# A nanobody on the Arg18, Asn47–Arg51 and Ile62–Pro70 face of a DUF6088 family protein

The surface this nanobody covers has two characters. One part is greasy, built from isoleucine and leucine side chains on a helix and the loop after it. The other is polar and positively charged, with arginines along a strand and one more off to the side. The target is a DUF6088 family protein from an unclassified *Neochlamydia*, and the sequence may be just one domain of it.

Target: MRQSIEIAVKNRIIEQGRGWCFTPMHFSDLGSDTSIRKSLSQLQKQNIIRRLDQGVYDYPKIHDLLSTLPPRFE

Starting nanobody: QVQLQESGGGLVQAGGSLRLSCTVSGRTFGVLLMGWFRQAAGKGREFVAAMFAGDGETYHTDSVKGRFTISKDSAKNTMYLQMNSLKPEDTAVYYCAHLAYRYGSSGYELYNNWGQGTQVTVSS

The two are predicted to dock like this:
Amino acid sequence: MRQSIEIAVKNRIIEQGRGWCFTPMHFSDLGSDTSIRKSLSQLQKQNIIRRLDQGVYDYPKIHDLLSTLPPRFE
Amino acid sequence: QVQLQESGGGLVQAGGSLRLSCTVSGRTFGVLLMGWFRQAAGKGREFVAAMFAGDGETYHTDSVKGRFTISKDSAKNTMYLQMNSLKPEDTAVYYCAHLAYRYGSSGYELYNNWGQGTQVTVSS
Repeated sequence: MRQSIEIAVKNRIIEQGRGWCFTPMHFSDLGSDTSIRKSLSQLQKQNIIRRLDQGVYDYPKIHDLLSTLPPRFE
Repeated sequence: QVQLQESGGGLVQAGGSLRLSCTVSGRTFGVLLMGWFRQAAGKGREFVAAMFAGDGETYHTDSVKGRFTISKDSAKNTMYLQMNSLKPEDTAVYYCAHLAYRYGSSGYELYNNWGQGTQVTVSS
């Protein structure tokens, strides 16, 4: 169940493409709110999507990530 | 805690090949992006290639596209940069880096880690 919903969520993310910013509501047709949130949490743990804020994610473009990767002095 | 270690640099003639390695030690919370950067003497650090850790999709800067290939061996916790058809312009210190999560004061947050660099010198 969780794996089937997770695959469906992942496929929608890939279909929308890198640069898409989304919340659990964008997947409300795929399952319960709880199962969608668990799926998004799992996809983040797999490093497929980035968490921008509580309940807000994106499927990042390389440029979005490179802007945060340059070295910082501590 | 987390350390990145580059190896495989050296002196090579133009047209030659080298493979750089980057080994990650220590525990990471999750890695979003892994990549290679380089810095030539007297210049800023520039992007070379990167890999999304989740799906393995790669990007290469235009000047190395078709010549350099980023890859990884998850069993060895090692990222590679295969450098073919090397040019004198590729001479630089090459750094590996990753963008990873850590647990910070505001919850999970992204931060970068850098290796110490390995010198690649391409003679004409």

Everything below, structures and binding effects alike, was computed; nothing was measured at the bench. Numbering runs straight along each chain, so it won't match the usual antibody schemes.

In the starting model, the binder's Leu32, Leu33, Phe52 and Leu99 covered the target's Ile62 and Leu65. Its Asp55 and Glu57 formed salt bridges with the target's Arg18, and CDR3 lay near Arg50 and Arg51. Each round tried one swap on the current lead.

## CDR2 and CDR1 over Ile62 and Leu65

Round 1 was Phe52→Ser. Phe52, in CDR2, rested on the target's Arg18, Ile62 and Leu65. Once the swap was adopted, the binder was predicted to hold the target more loosely, so the starting design remained the current lead. The model gave no trustworthy placement for Ser52. Serine is small and polar, so it probably couldn't replace the ring's greasy cover.

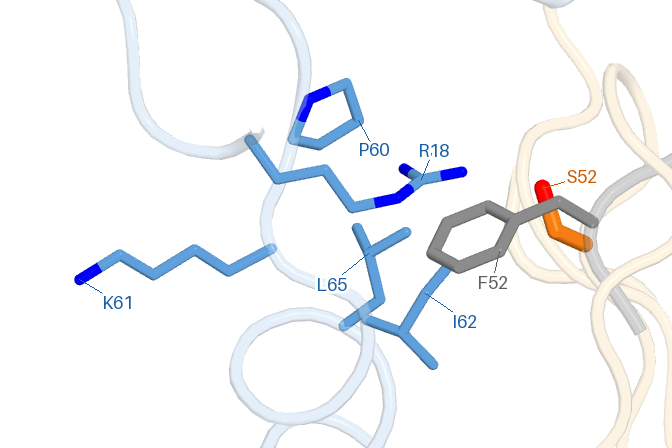
Close-up of Phe52→Ser near the target's Arg18, Ile62 and Leu65, with the old side chain gray, the new one orange and target residues blue. Dashes in these pictures mark polar contacts in a single prediction; the description keeps to bonds found in a majority of the models.

Round 2 was Phe52→Glu, at the same spot against Arg18, Ile62 and Leu65. Flag on this one: probable affinity loss, and a large one by prediction. The lead didn't change. Glu52 had no reliable modelled position either. An acid might sound attractive beside Arg18, but the likely problem is a charge set among Ile62 and Leu65.

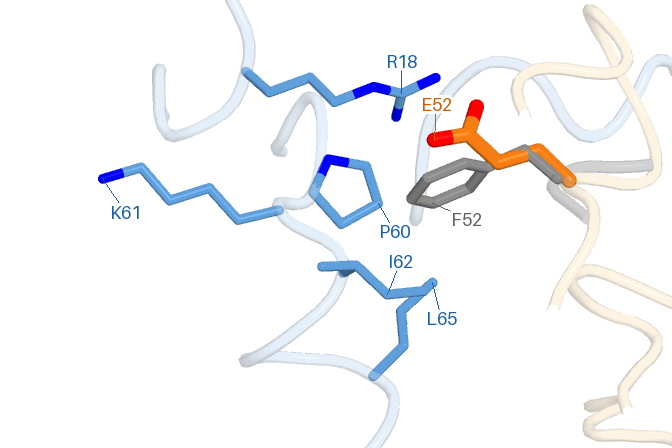
Close-up of Phe52→Glu, laid onto the earlier design's pose, near the target's Arg18, Ile62 and Leu65.

Round 3 was Leu33→Tyr. Leu33, in CDR1, sat against the target's Ile62 and Leu65. With Tyr33 installed, the binder was expected to prove inferior, and the lead stayed put. The new side chain couldn't be placed with confidence. My inference is that tyrosine was too large, or too polar, for a site that leucine filled.

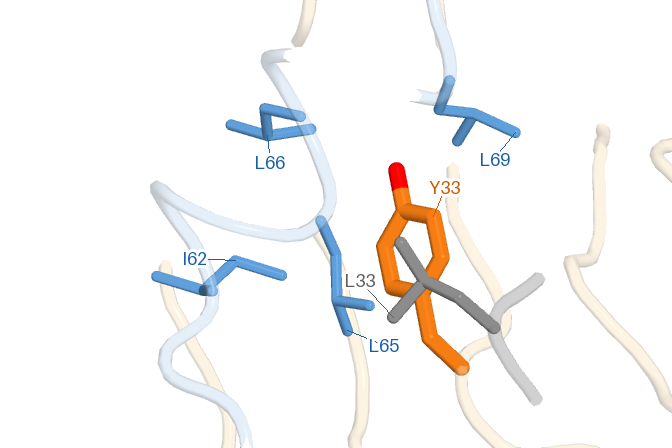
Close-up of Leu33→Tyr near the target's Ile62, Leu65, Leu66 and Leu69.

Round 4 was Ala50→Asp. Ala50, in CDR2, made only light contact with the target's Ile62. The model suggested that the swap left affinity far lower than before, and it was not kept. No dependable pose came out for Asp50. A negative charge facing a greasy isoleucine is a plausible reason.

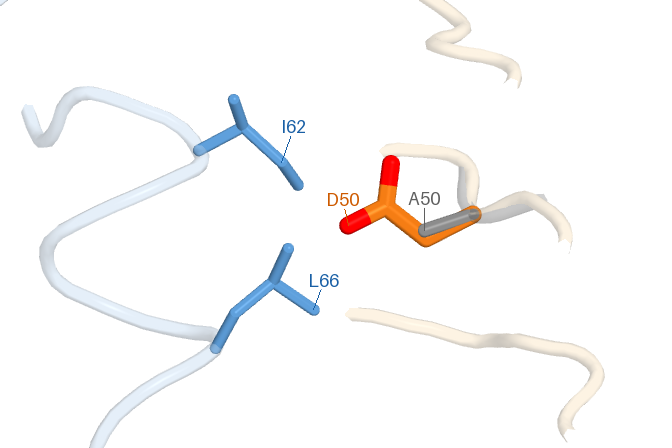
Close-up of Ala50→Asp, laid onto the earlier design's pose, near the target's Ile62 and Leu66.

## The stretch from Asn47 to Arg51

Round 5 was Ala53→Ser. Ala53, in CDR2, just grazed the target's Asn47. The predicted effect on binding was positive, so Ser53 was carried forward in a new current lead. The modelled contact was as slight as before, which doesn't explain the gain. A small polar group is at least compatible with a polar neighbor like Asn47.

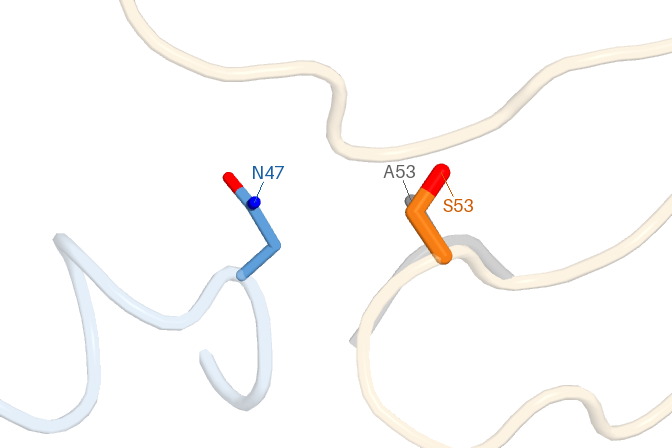
Close-up of Ala53→Ser near the target's Asn47.

Round 6 was Tyr101→Arg. Tyr101, in CDR3, lay loosely along the target's Gln44, Asn47, Ile49, Arg50 and Arg51. After this swap the binder was predicted to hold on much more loosely, and the lead kept its tyrosine. Arg101 had no confident placement. Bringing a positive charge up to Arg50 and Arg51 probably caused repulsion.

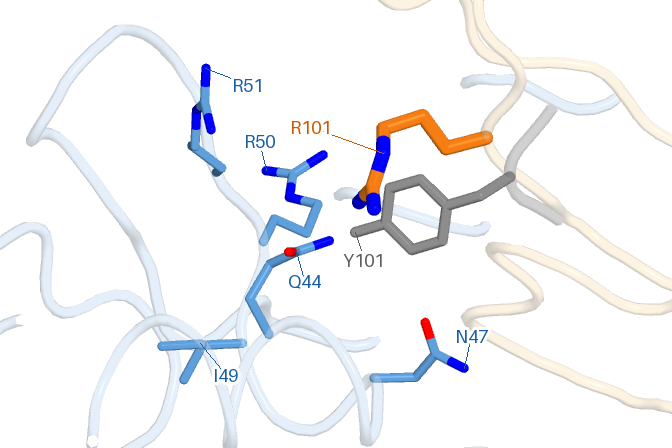
Close-up of Tyr101→Arg near the target's Gln44, Asn47, Ile49, Arg50 and Arg51.

Round 7 was Tyr101→Thr, starting from that same loose set of contacts. Flag: probable affinity gain, according to the model. Thr101 joined Ser53 in the current lead. The new side chain settled against Arg50. Threonine is smaller than tyrosine and, unlike arginine, uncharged, which may suit this crowded, positive stretch.

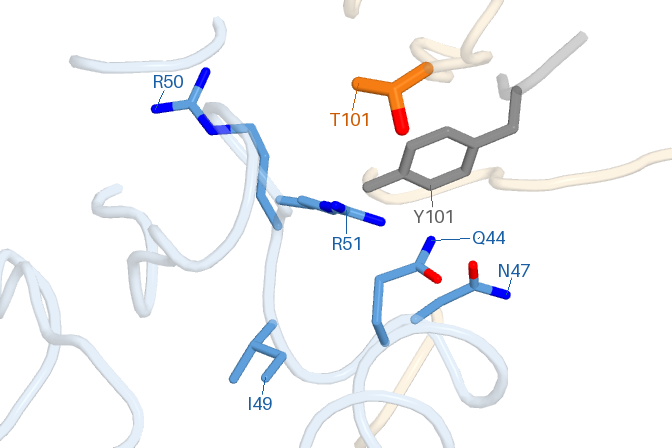
Close-up of Tyr101→Thr near the target's Gln44, Asn47, Ile49, Arg50 and Arg51.

## CDR2 beside Ile62 and Arg18

Round 8 was Tyr59→Met. The binder's Tyr59, in CDR2, leaned on the target's Ile62. With Met59 in place, the binder was expected to be an inferior one, and the lead was unchanged. Met59 still leaned on Ile62, so the listed contacts don't account for the loss. Losing the aromatic ring may matter, but that's a guess.

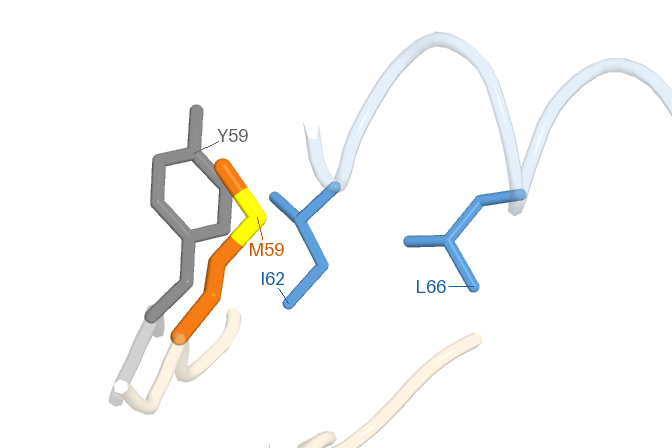
Close-up of Tyr59→Met near the target's Ile62 and Leu66.

Round 9 was Glu57→Tyr. Glu57, in CDR2, held a salt bridge with the target's Arg18. The model put affinity lower than before, so Glu57 stayed in the lead. Tyr57 only brushed Arg18. Elsewhere, the binder's Arg45 picked up contacts with Leu69 and Pro71 and a hydrogen bond to the backbone of Pro70. Those gains apparently didn't make up for the lost charge pairing.

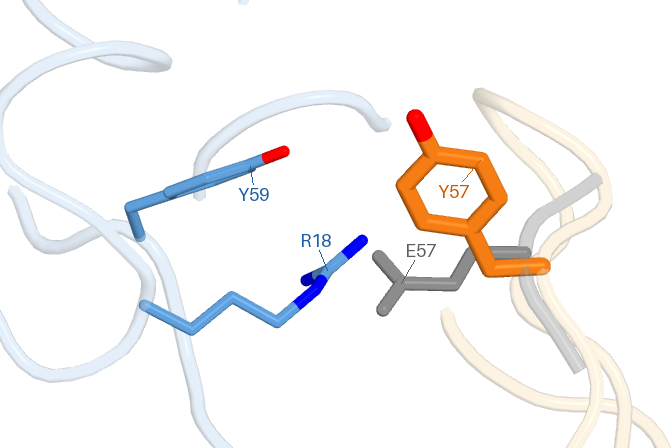
Close-up of Glu57→Tyr near the target's Arg18 and Tyr59.

## CDR3 and CDR1 along the arginine strand

Round 10 was Tyr108→Ala. Tyr108, in CDR3, stacked up against the target's Arg51 and hydrogen-bonded to it. The predicted effect on binding was neutral, and the lead kept Tyr108. Ala108 had only faint contact with Arg51 and Leu52. Meanwhile the binder's Tyr103 moved in on Arg51, with a hydrogen bond to its backbone, so one tyrosine may have covered for the other.

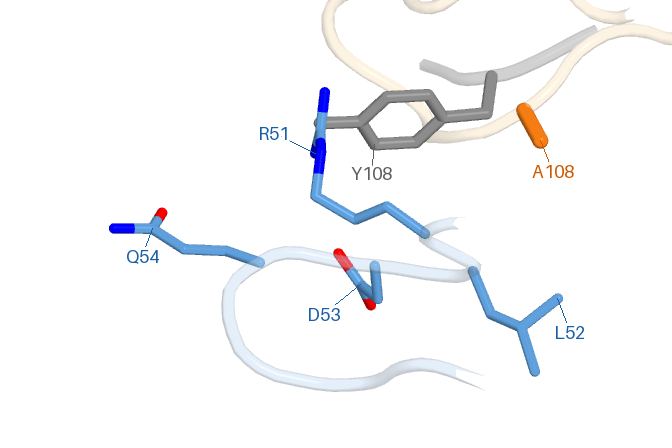
Close-up of Tyr108→Ala near the target's Arg51, Leu52, Asp53 and Gln54.

Round 11 was Leu32→Tyr. Leu32, in CDR1, nestled against the target's Asn47, Arg50 and Leu65. Once it was swapped, the binder was predicted to grip the target far more loosely, and Leu32 remained in the lead. Yet Tyr32 kept all three contacts, added Ile49 and gained a hydrogen bond to Gln44. The contacts don't explain this result; tyrosine's extra bulk might carry a cost they don't show.

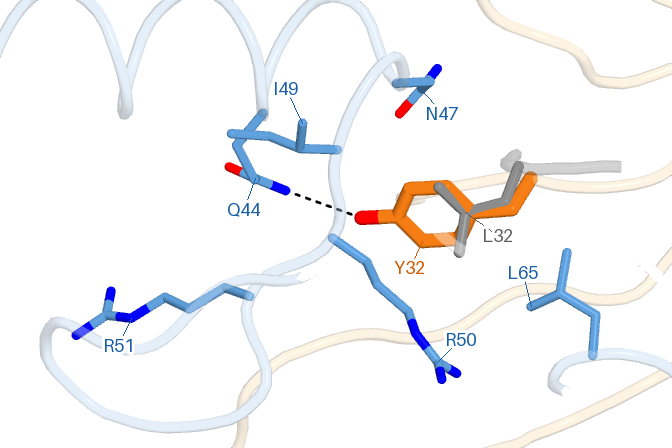
Close-up of Leu32→Tyr near the target's Gln44, Asn47, Ile49, Arg50, Arg51 and Leu65.

## CDR2 around Arg18 again

Round 12 was Glu57→Lys, at the residue that salt-bridged the target's Arg18. Flag: probable affinity loss, predicted to be large. The lead stood. Lys57 had no pose worth trusting. The swap replaced an attractive charge with one that should repel Arg18, a simple and likely explanation.

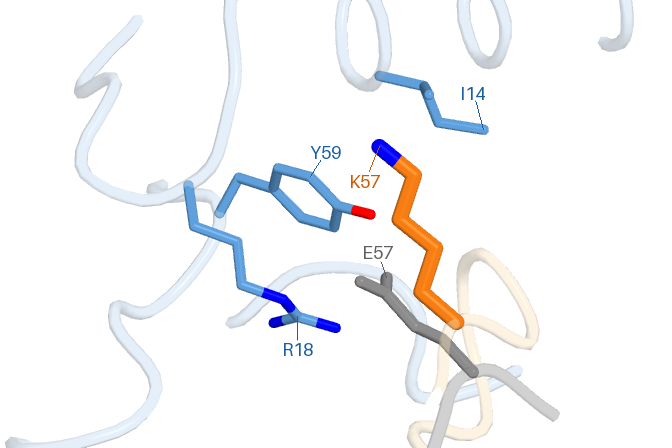
Close-up of Glu57→Lys near the target's Ile14, Arg18 and Tyr59.

Round 13 was Phe52→Pro, back at the ring covering Arg18, Ile62 and Leu65. With Pro52 installed, the binder was expected to prove much inferior, so the lead didn't move. Pro52 couldn't be placed confidently. Proline is smaller and has no aromatic ring, so it probably covered the greasy patch poorly.

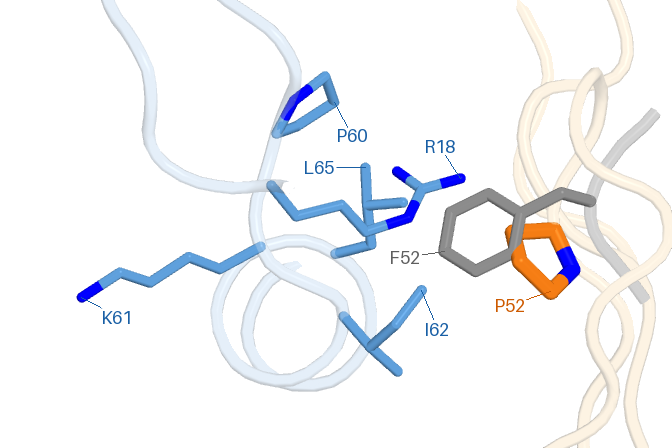
Close-up of Phe52→Pro near the target's Arg18, Ile62 and Leu65.

Round 14 was Phe52→Tyr, the closest relative of phenylalanine at that position. The model suggested lower affinity than before, and Phe52 stayed. Tyr52 kept its contacts with Arg18, Ile62 and Leu65 and even gained a hydrogen bond to the backbone of Ile62. The binder's Leu32, though, lost its contact with Asn47. The added polar hydroxyl may be unwelcome here, but the contacts don't settle it.

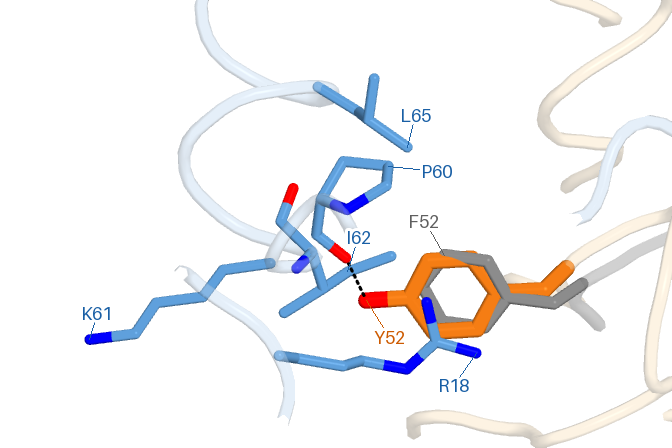
Close-up of Phe52→Tyr near the target's Arg18, Pro60, Lys61, Ile62 and Leu65.

## Around Thr68 and Leu69, and the outer part of CDR1

Round 15 was Leu110→Glu. Leu110, in CDR3, rested on the target's Thr68 in the current lead. The predicted effect on binding was positive, so Glu110 joined Ser53 and Thr101. It still rested on Thr68. Nearby, the binder's Tyr103 gained contact with Arg51 and Leu52, while Tyr108 let go of Arg51. An acid may simply suit this arginine-rich neighborhood, although no salt bridge appeared.

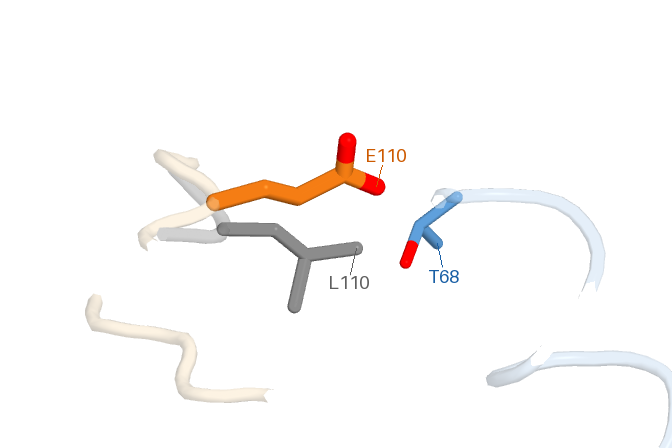
Close-up of Leu110→Glu near the target's Thr68.

Round 16 was Leu99→Ser. Leu99, in CDR3, was wedged against the target's Leu65 and Leu69. After the swap, the binder was predicted to hold the target far more loosely, and the lead kept Leu99. Ser99 touched Leu65, hydrogen-bonded to its backbone and also to Thr68, but lost Leu69. Glu110 even formed a salt bridge with Arg50. Those polar gains probably couldn't replace leucine's greasy contact.

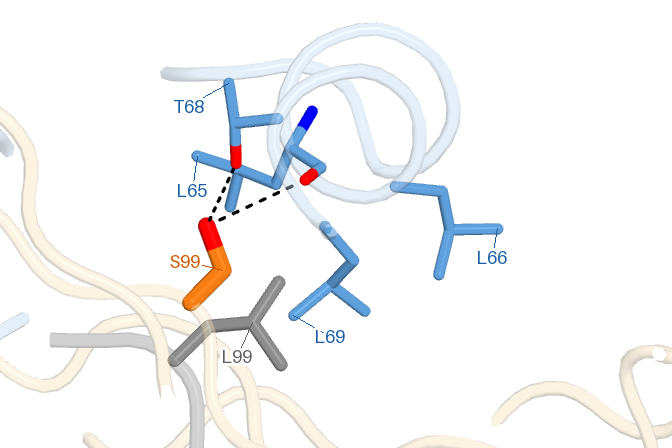
Close-up of Leu99→Ser near the target's Leu65, Leu66, Thr68 and Leu69.

Round 17 was Phe29→Ser. Phe29, in CDR1, had no lasting contact with the target. Flag: probable no-op for affinity, by prediction, and the lead was left alone. Ser29 didn't touch the target either. The binder's Asp55 lost a hydrogen bond to the target's Tyr59, with no clear predicted penalty. A residue away from the interface would be expected to matter little.

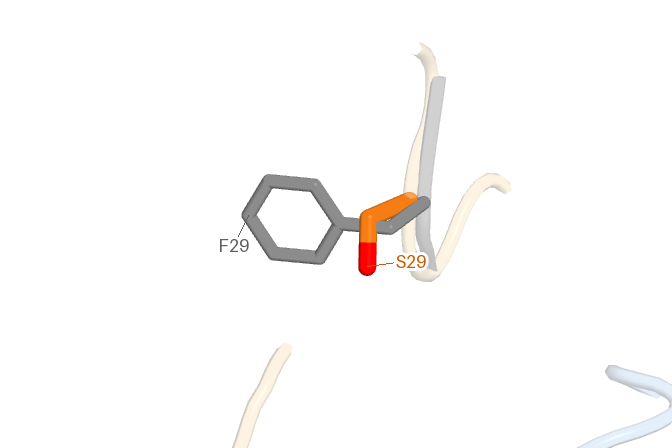
Close-up of Phe29→Ser, with no target residue close enough to be drawn.

## The design that came out on top

The overall best was the lead from round 15, carrying Ala53→Ser, Tyr101→Thr and Leu110→Glu. It was predicted to bind far better than the start, with moderate confidence in the modelled interface.

Final nanobody: QVQLQESGGGLVQAGGSLRLSCTVSGRTFGVLLMGWFRQAAGKGREFVAAMFSGDGETYHTDSVKGRFTISKDSAKNTMYLQMNSLKPEDTAVYYCAHLATRYGSSGYEEYNNWGQGTQVTVSS

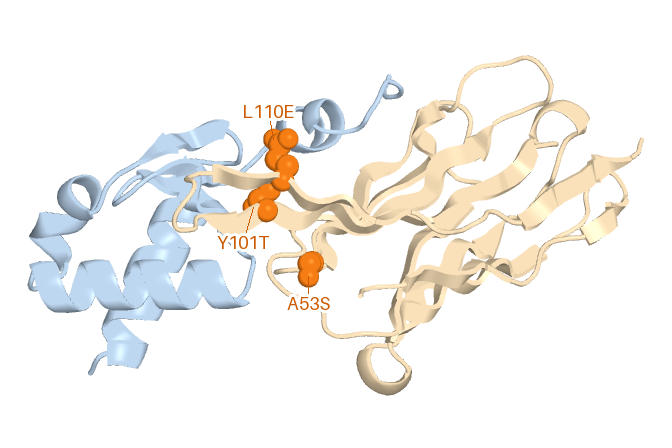
The whole final complex, with the target pale blue, the binder pale orange and the side chains that differ from the start shown as orange spheres.

## What this target wants from a binder

The predictions favored a greasy core over Ile62, Leu65 and Leu69. Position 52 wanted phenylalanine: serine, glutamate, proline and even tyrosine all looked worse. Positions 32, 33 and 99 wanted leucine, and extra hydrogen bonds didn't rescue the swaps at 32 or 99. Position 59 favored tyrosine over methionine, for reasons the contacts left open. Position 50 was better left as alanine than given a charge.

Facing Arg18, position 57 wanted an acid. Losing the negative charge was predicted to hurt, and reversing it to hurt more. Near Arg50 and Arg51, the predictions favored small, uncharged threonine at 101 and warned against arginine. Glutamate at 110 and serine at 53 also looked helpful, though their contacts only partly say why. Positions 29 and 108 seemed tolerant of the single swap tried at each.

In short, the modelling favors greasy side chains over the leucines, acids near the arginines, and no added positive charge beside either arginine site.